User: The target is a Cdc6 C-terminal domain-containing protein from Thermococcus.

Target sequence: MPRRPKYPSEVKVAIPKEITVLYETPILEILLTKNEAEMAERIINHIKTNGRLWPDEWKVIIPTKSSRDIQLYYRTLKKLVSLGLIGRGKEGSFILSGELSRKLTVMIEKVNALIGGV

Starting minibinder: SPLLREYLKMSLDELFALAAQKVTSGRATTEIMTSVVKAIKAKGPSQEFIDNLMGMFEFMAEEGSLAKDTAEAGIEILEQ

Predicted structure:
């Protein structure tokens, strides 16, 4: 029987009733829950400072070694990879990725095509 | 087994952290991982705890930190 991923491989985006709220919301809070966004910020800042995130560095990212924090760390890390904000680097490490930015550029092009390139 | 007896003394939080530590240090043998997982199951964890642990194993196997057959062995026990 094939194994299924237990962490969600897709990320759901909350779309507010008024688009202006979306423009004012930090990108991580658009893409992630509040707790995930806080964890993602820790992960991203670590990579920005140190160049990459190594597999054993979860211990320096999380505030405690509780199972809750470890679970939140790996859920968030998987979502960041799936979103294309983080990519796989050498030897199991993680690095920043521009893949999400490239995908959003395609969406801008789709909007422009719809409304005539304004 | 001696590993299982030792691990049964640990809390769920300690066992989850132990699993993560063994994987990320490259010391997650099939014997160690099945013993950790059996100890976890014996403590009656919530389904959410089980799902998160299985997800971590799958993610670590995809990234290459955890051998795929070791991940499958642990996941098989968690699904019982």
């Amino acid at each position: 029987m094939p194994r299924r991923p237990k962490y969600p491989s897709e990320v759901k985006v909350a779309i507010p009733k008024e688009i202006t709220v979306l423009y004012e919301t930090p990108i991580l809070e658009i893409l992630l829950t509040k707790n995930e966004a806080e964890m993602a910020e820790r992960i991203i800042n670590h990579i920005k400072t140190n160049g990459r995130l190594w597999p054993d560095e979860w211990k320096v990212i999380i505030p405690t070694k509780s199972s809750r924090d470890i679970q939140l760390y790996y859920r968030t890390l998987k979502k960041l990879v799936s979103l294309g904000l983080i990519g796989r680097g050498k030897e199991g490490s993680f690095i920043l990725s521009g893949e999400l930015s490239r995908k959003l550029t395609v969406m801008i092009e789709k909007v422009n095509a719809l409304i005539g390139g304004v | 087994s001696p590993l299982l007896r030792e691990y049964l003394k640990m809390s769920l939080d300690e066992l989850f952290a132990l699993a993560a530590q063994k994987v990320t240090s490259g010391r997650a043998t099939t014997e160690i991982m099945t013993s950790v997982v059996k100890a976890i199951k014996a403590k009656g964890p919530s389904q959410e705890f089980i799902d998160n642990l299985m997800g971590m194993f799958e993610f670590m196997a995809e990234e290459g930190s955890l051998a795929k057959d070791t991940a499958e062995a642990g996941i098989e026990i968690l699904e019982q």

Expert: Every structure here is predicted, and every change in binding is a model's estimate from those structures rather than a measurement.

User: What does the swap Q21S do to the binder?

Expert: Computed binding stays about level. Q21, in helix 2, only grazes the target's W58 and K59. Serine forms a hydrogen bond to K59 without evident benefit, so the starting design remains the baseline.

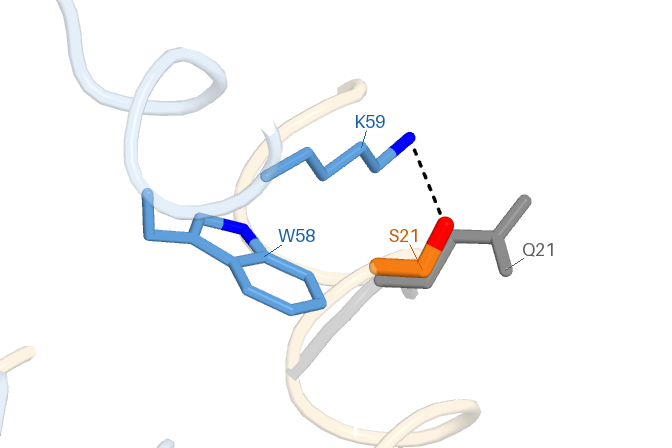
Q21S beside target W58 and K59, with the old side chain gray, the new one orange and target residues blue. The close-ups each come from a single predicted structure, whose polar contacts are dashed; the discussion ignores those that don't recur across predictions.

User: And D51Q, in helix 4?

Expert: It makes little difference to computed binding. Glutamine gives up the aspartate's faint contact with target K6, while binder F59 picks up target V81. The swap is not kept.

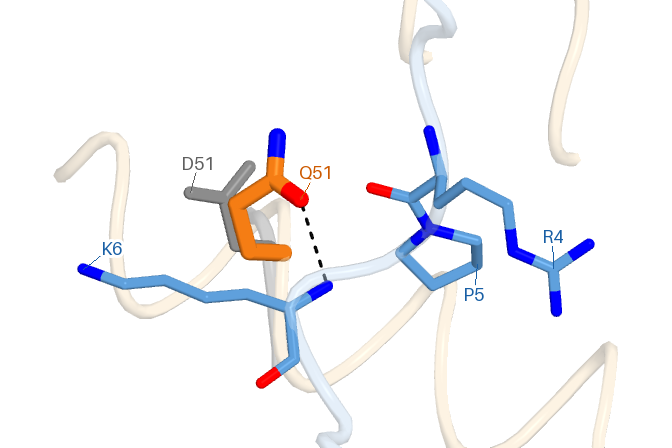
D51Q with target R4, P5 and K6.

User: What about M54K?

Expert: Computed binding holds steady, and so does the baseline. M54 rests against target K6, whereas lysine finds no lasting partner, which suggests that this contact contributes little.

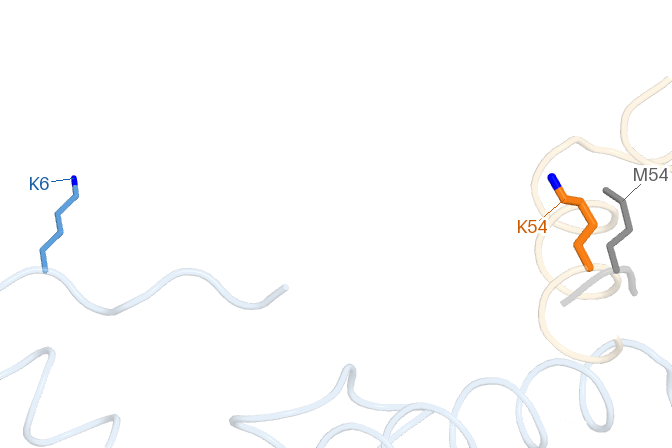
M54K next to target K6.

User: How does N52L fare?

Expert: Computed binding goes down sharply. N52, in helix 4, lies against target Y7 and Q71 and hydrogen-bonds to Q71. Leucine is similar in size, but its side chain cannot make that bond. This may explain the loss, though the design has no reliably predicted placement to inspect.

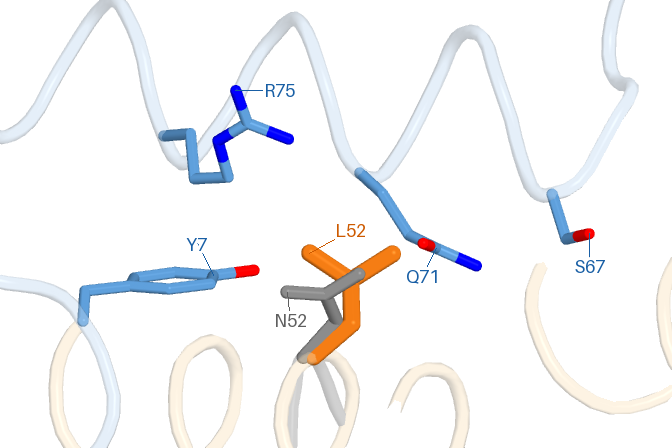
N52L laid onto the baseline pose, with target Y7, S67, Q71 and R75.

User: And N52D at the same position?

Expert: Again computed binding goes far down, and the binder's placement is uncertain. Aspartate keeps asparagine's shape but adds a negative charge and loses a hydrogen-bond donor, so shape alone seems insufficient beside target Q71. N52 stays.

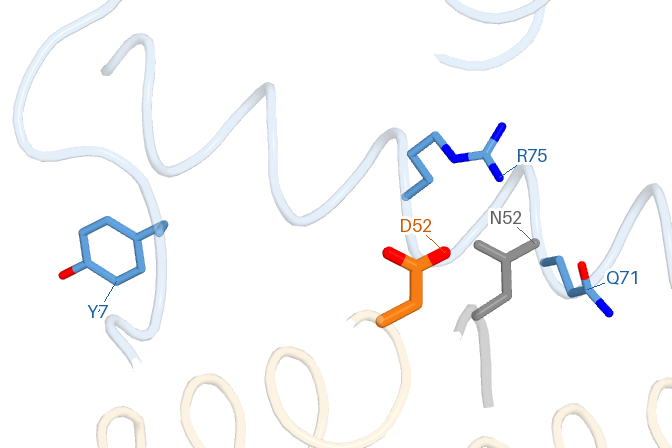
N52D with target Y7, Q71 and R75.

User: What happens with E63Q?

Expert: Computed binding goes up, making this design the baseline. E63, in helix 4, only skims target P55, R88, G92 and F94. Glutamine settles against F94, and binder F59 gains contact with target V81. A neutral amide is probably easier than a charged group to shield from water beside an aromatic ring.

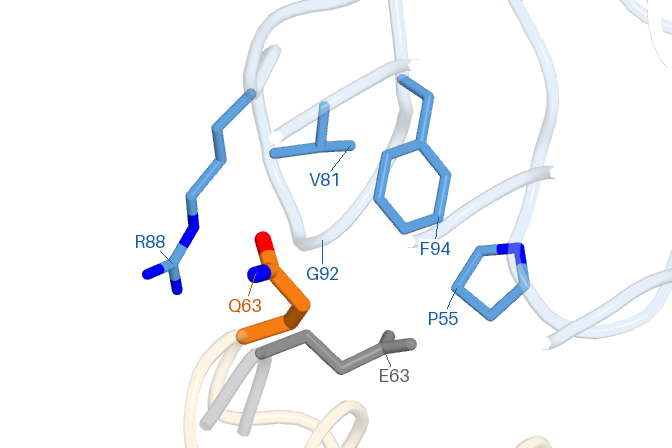
E63Q among target P55, V81, R88, G92 and F94.

User: What does D13H do in helix 2?

Expert: It sends computed binding down and is dropped. D13 hydrogen-bonds to both the backbone and side chain of target S67. Histidine touches target S66 and bonds to the backbones of K65 and S67, but misses the serine side chain. Aspartate's double grip appears to suit this spot better.

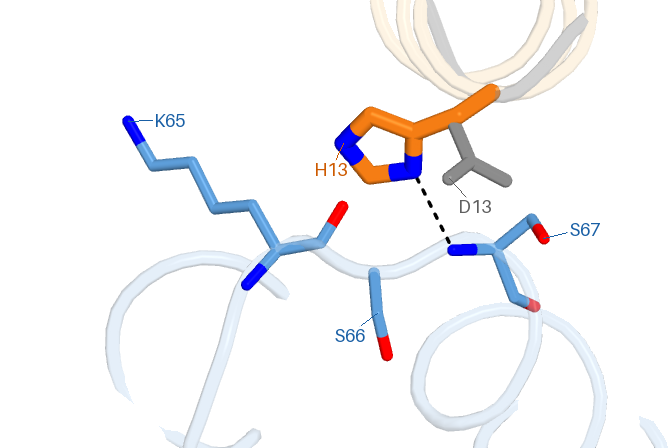
D13H with target K65, S66 and S67, the old binder laid onto the new pose.

User: How about Q47R?

Expert: Computed binding hardly moves, and Q47 stays. This helix 4 glutamine has no stable target contact. Arginine brings a positive charge near the target's likewise positive K6, while binder T24 gains contact with target D56. Any repulsion seems small or offset.

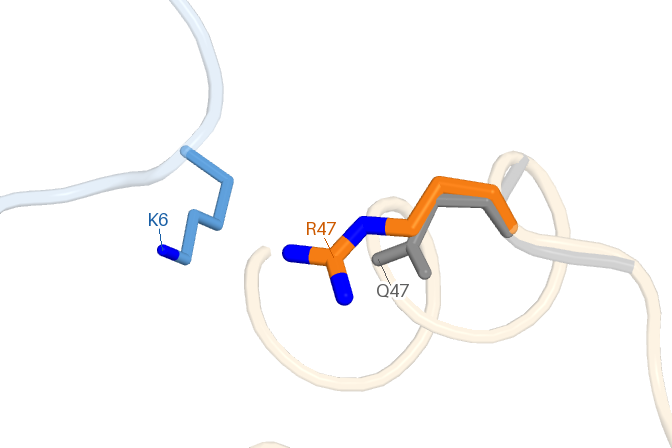
Q47R near target K6, the old binder laid onto the new pose.

User: And Q63Y?

Expert: The design is about even with the baseline in computed binding, so Q63 remains. Tyrosine keeps the contact with target F94 and also reaches V81. Elsewhere, binder T24 meets target D56, but binder D13 loses its bond to the backbone of target S67. There seems to be room for a ring, without net reward.

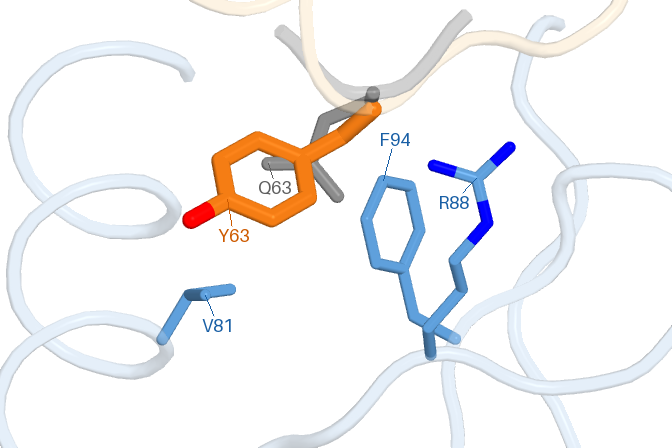
Q63Y with target V81, R88 and F94.

User: What comes of D13P?

Expert: Computed binding goes down steeply, and D13 is retained. No dependable arrangement of the complex emerges. Proline cannot reproduce aspartate's hydrogen bonds to target S67 and restricts the backbone, and either could be responsible.

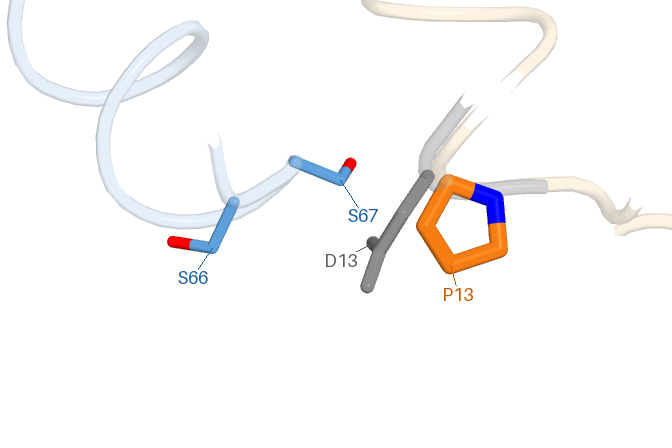
D13P beside target S66 and S67.

User: What about T24M?

Expert: Computed binding goes down a long way, so T24 stays. This helix 2 threonine sits against target P55 and W58 and hydrogen-bonds to W58. Methionine instead reaches target Y74, L77 and F94, with its backbone bonding to R88. Binder A20 loses target W58, and binder F59 loses target L77, suggesting that the longer side chain shifts the binder and intrudes on the patch F59 uses.

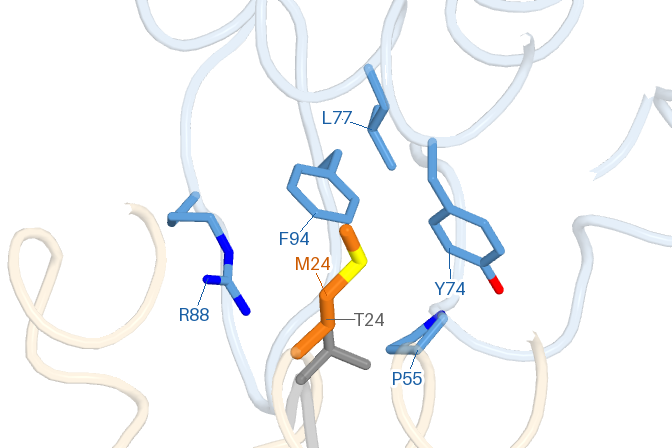
T24M with target P55, Y74, L77, R88 and F94, the old binder laid onto the new pose.

User: How does N52H compare?

Expert: It takes computed binding far down and is discarded. The prediction cannot place this design with confidence. Histidine can form hydrogen bonds, but its bulkier ring presumably cannot match asparagine's fit against target Q71. Together with leucine and aspartate, this points to a need for a small, neutral amide.

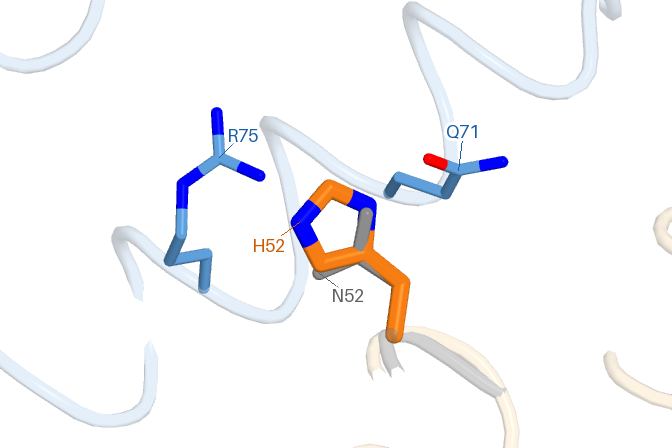
N52H laid onto the baseline pose, with target Q71 and R75.

User: And M56V in helix 4?

Expert: Computed binding is essentially unchanged, and M56 remains. Both side chains lean on target Y74. Binder T24 loses its contact and hydrogen bond with target W58, perhaps balanced by new contacts from binder D13, T24 and F49 to target S66, D56 and Q71, respectively.

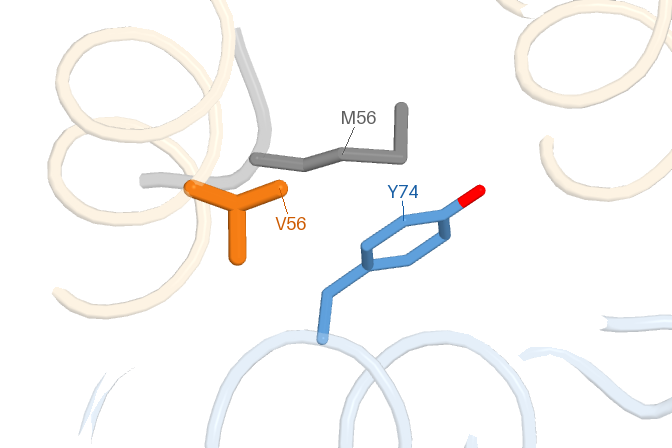
M56V against target Y74.

User: What does F59Y do?

Expert: Computed binding goes down heavily, leaving the baseline as it is. F59, in helix 4, nestles among target Y74, L77, K78, V81 and F94. Tyrosine's extra hydroxyl may be too bulky or too polar for this largely hydrophobic patch, although its predicted complex is too uncertain to tell.

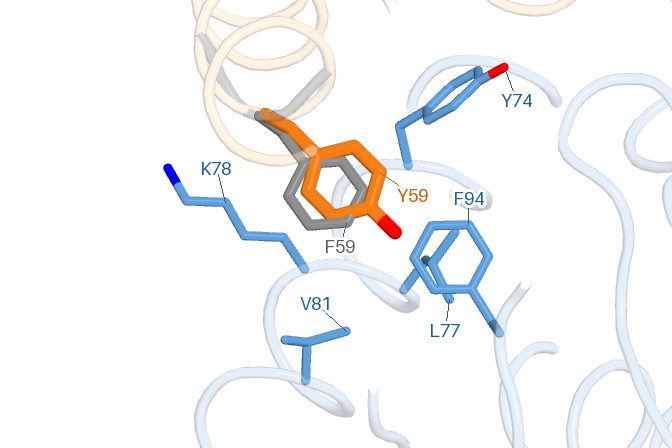
F59Y laid onto the baseline pose, with target Y74, L77, K78, V81 and F94.

User: How about S65L, in a binder loop?

Expert: Computed binding goes up strongly, and this design becomes the baseline. Serine merely brushes target P55, whereas leucine lies against P55, G92 and F94. Binder T24 also gains target D56, while binder M60 loses target Y74. The likely benefit is that leucine covers nonpolar surface that serine leaves exposed.

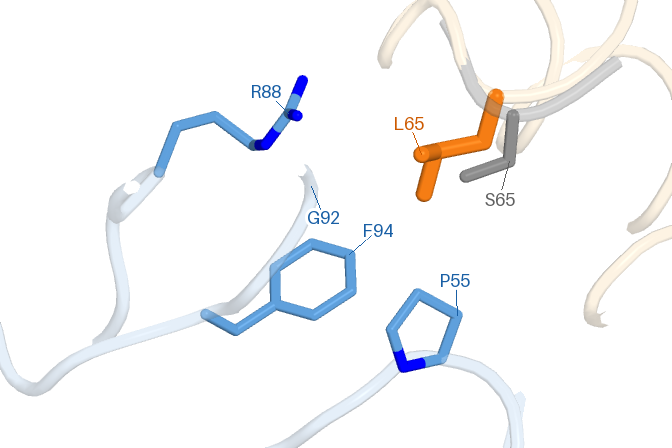
S65L with target P55, R88, G92 and F94.

User: What happens with F49V?

Expert: Computed binding goes up by a wide margin, and the swap joins the baseline. F49, in helix 4, makes only glancing contact with target S67 and Q71, while valine fits against Q71. Binder L12, A17 and A20 gain contacts with target S67, K65 and Y74, respectively, though binder L65 loses target G92 and F94. Removing the bulky ring may let helix 2 sit closer to the target.

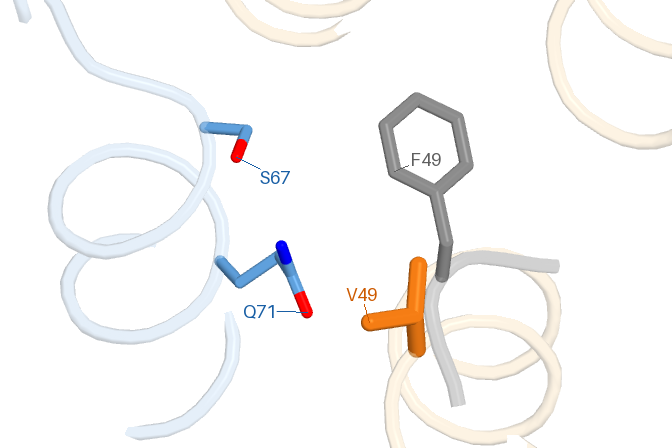
F49V beside target S67 and Q71.

User: And Q21E?

Expert: There is no appreciable change in computed binding, so Q21 stays. Glutamate trades a faint contact with target W58 for a salt bridge to target K59. The cost of drawing both charges away from water may cancel their attraction.

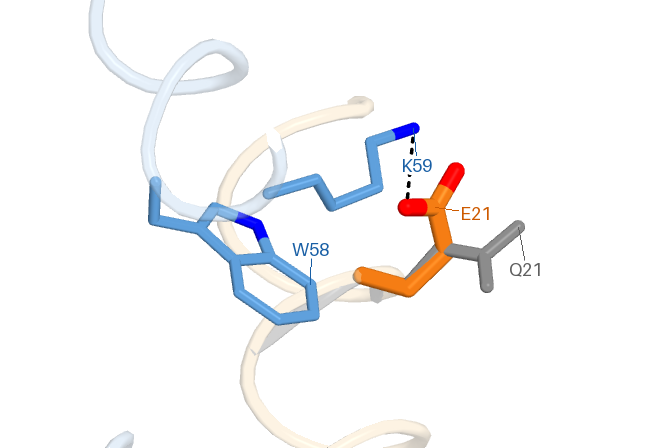
Q21E with target W58 and K59.

User: Which design is best overall, and what does this target want from a binder?

Expert: The best carries E63Q, S65L and F49V, with computed binding far above that of the start.

Its sequence: SPLLREYLKMSLDELFALAAQKVTSGRATTEIMTSVVKAIKAKGPSQEVIDNLMGMFEFMAEQGLLAKDTAEAGIEILEQ

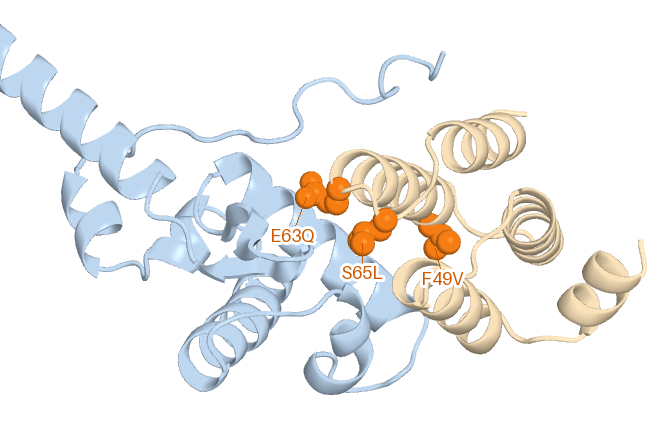
The whole final complex, with the target pale blue, the binder pale orange and side chains that differ from the start as orange spheres.

The predictions favor a hydrophobic center flanked by small, well-placed polar groups, mostly on binder helices 2 and 4. Phenylalanine at binder position 59 fills the target patch of Y74, L77, K78, V81 and F94, with binder M56 and M60 also against Y74. Around it, the binder does best with aspartate at 13 for target S67, asparagine at 52 for target Q71, and compact threonine at 24 for target P55, D56 and W58.

They also favor a neutral residue at binder position 63, where glutamine in the best design touches target F94 and hydrogen-bonds to R88. Leucine at 65 suits target P55, and a small hydrophobic residue at 49 suits target Q71. The swaps at binder positions 21, 47, 51, 54 and 56 barely alter predicted binding, even when they add a hydrogen bond or salt bridge.

The predictions argue against tyrosine at binder position 59, methionine at 24, histidine or proline at 13, and leucine, aspartate or histidine at 52.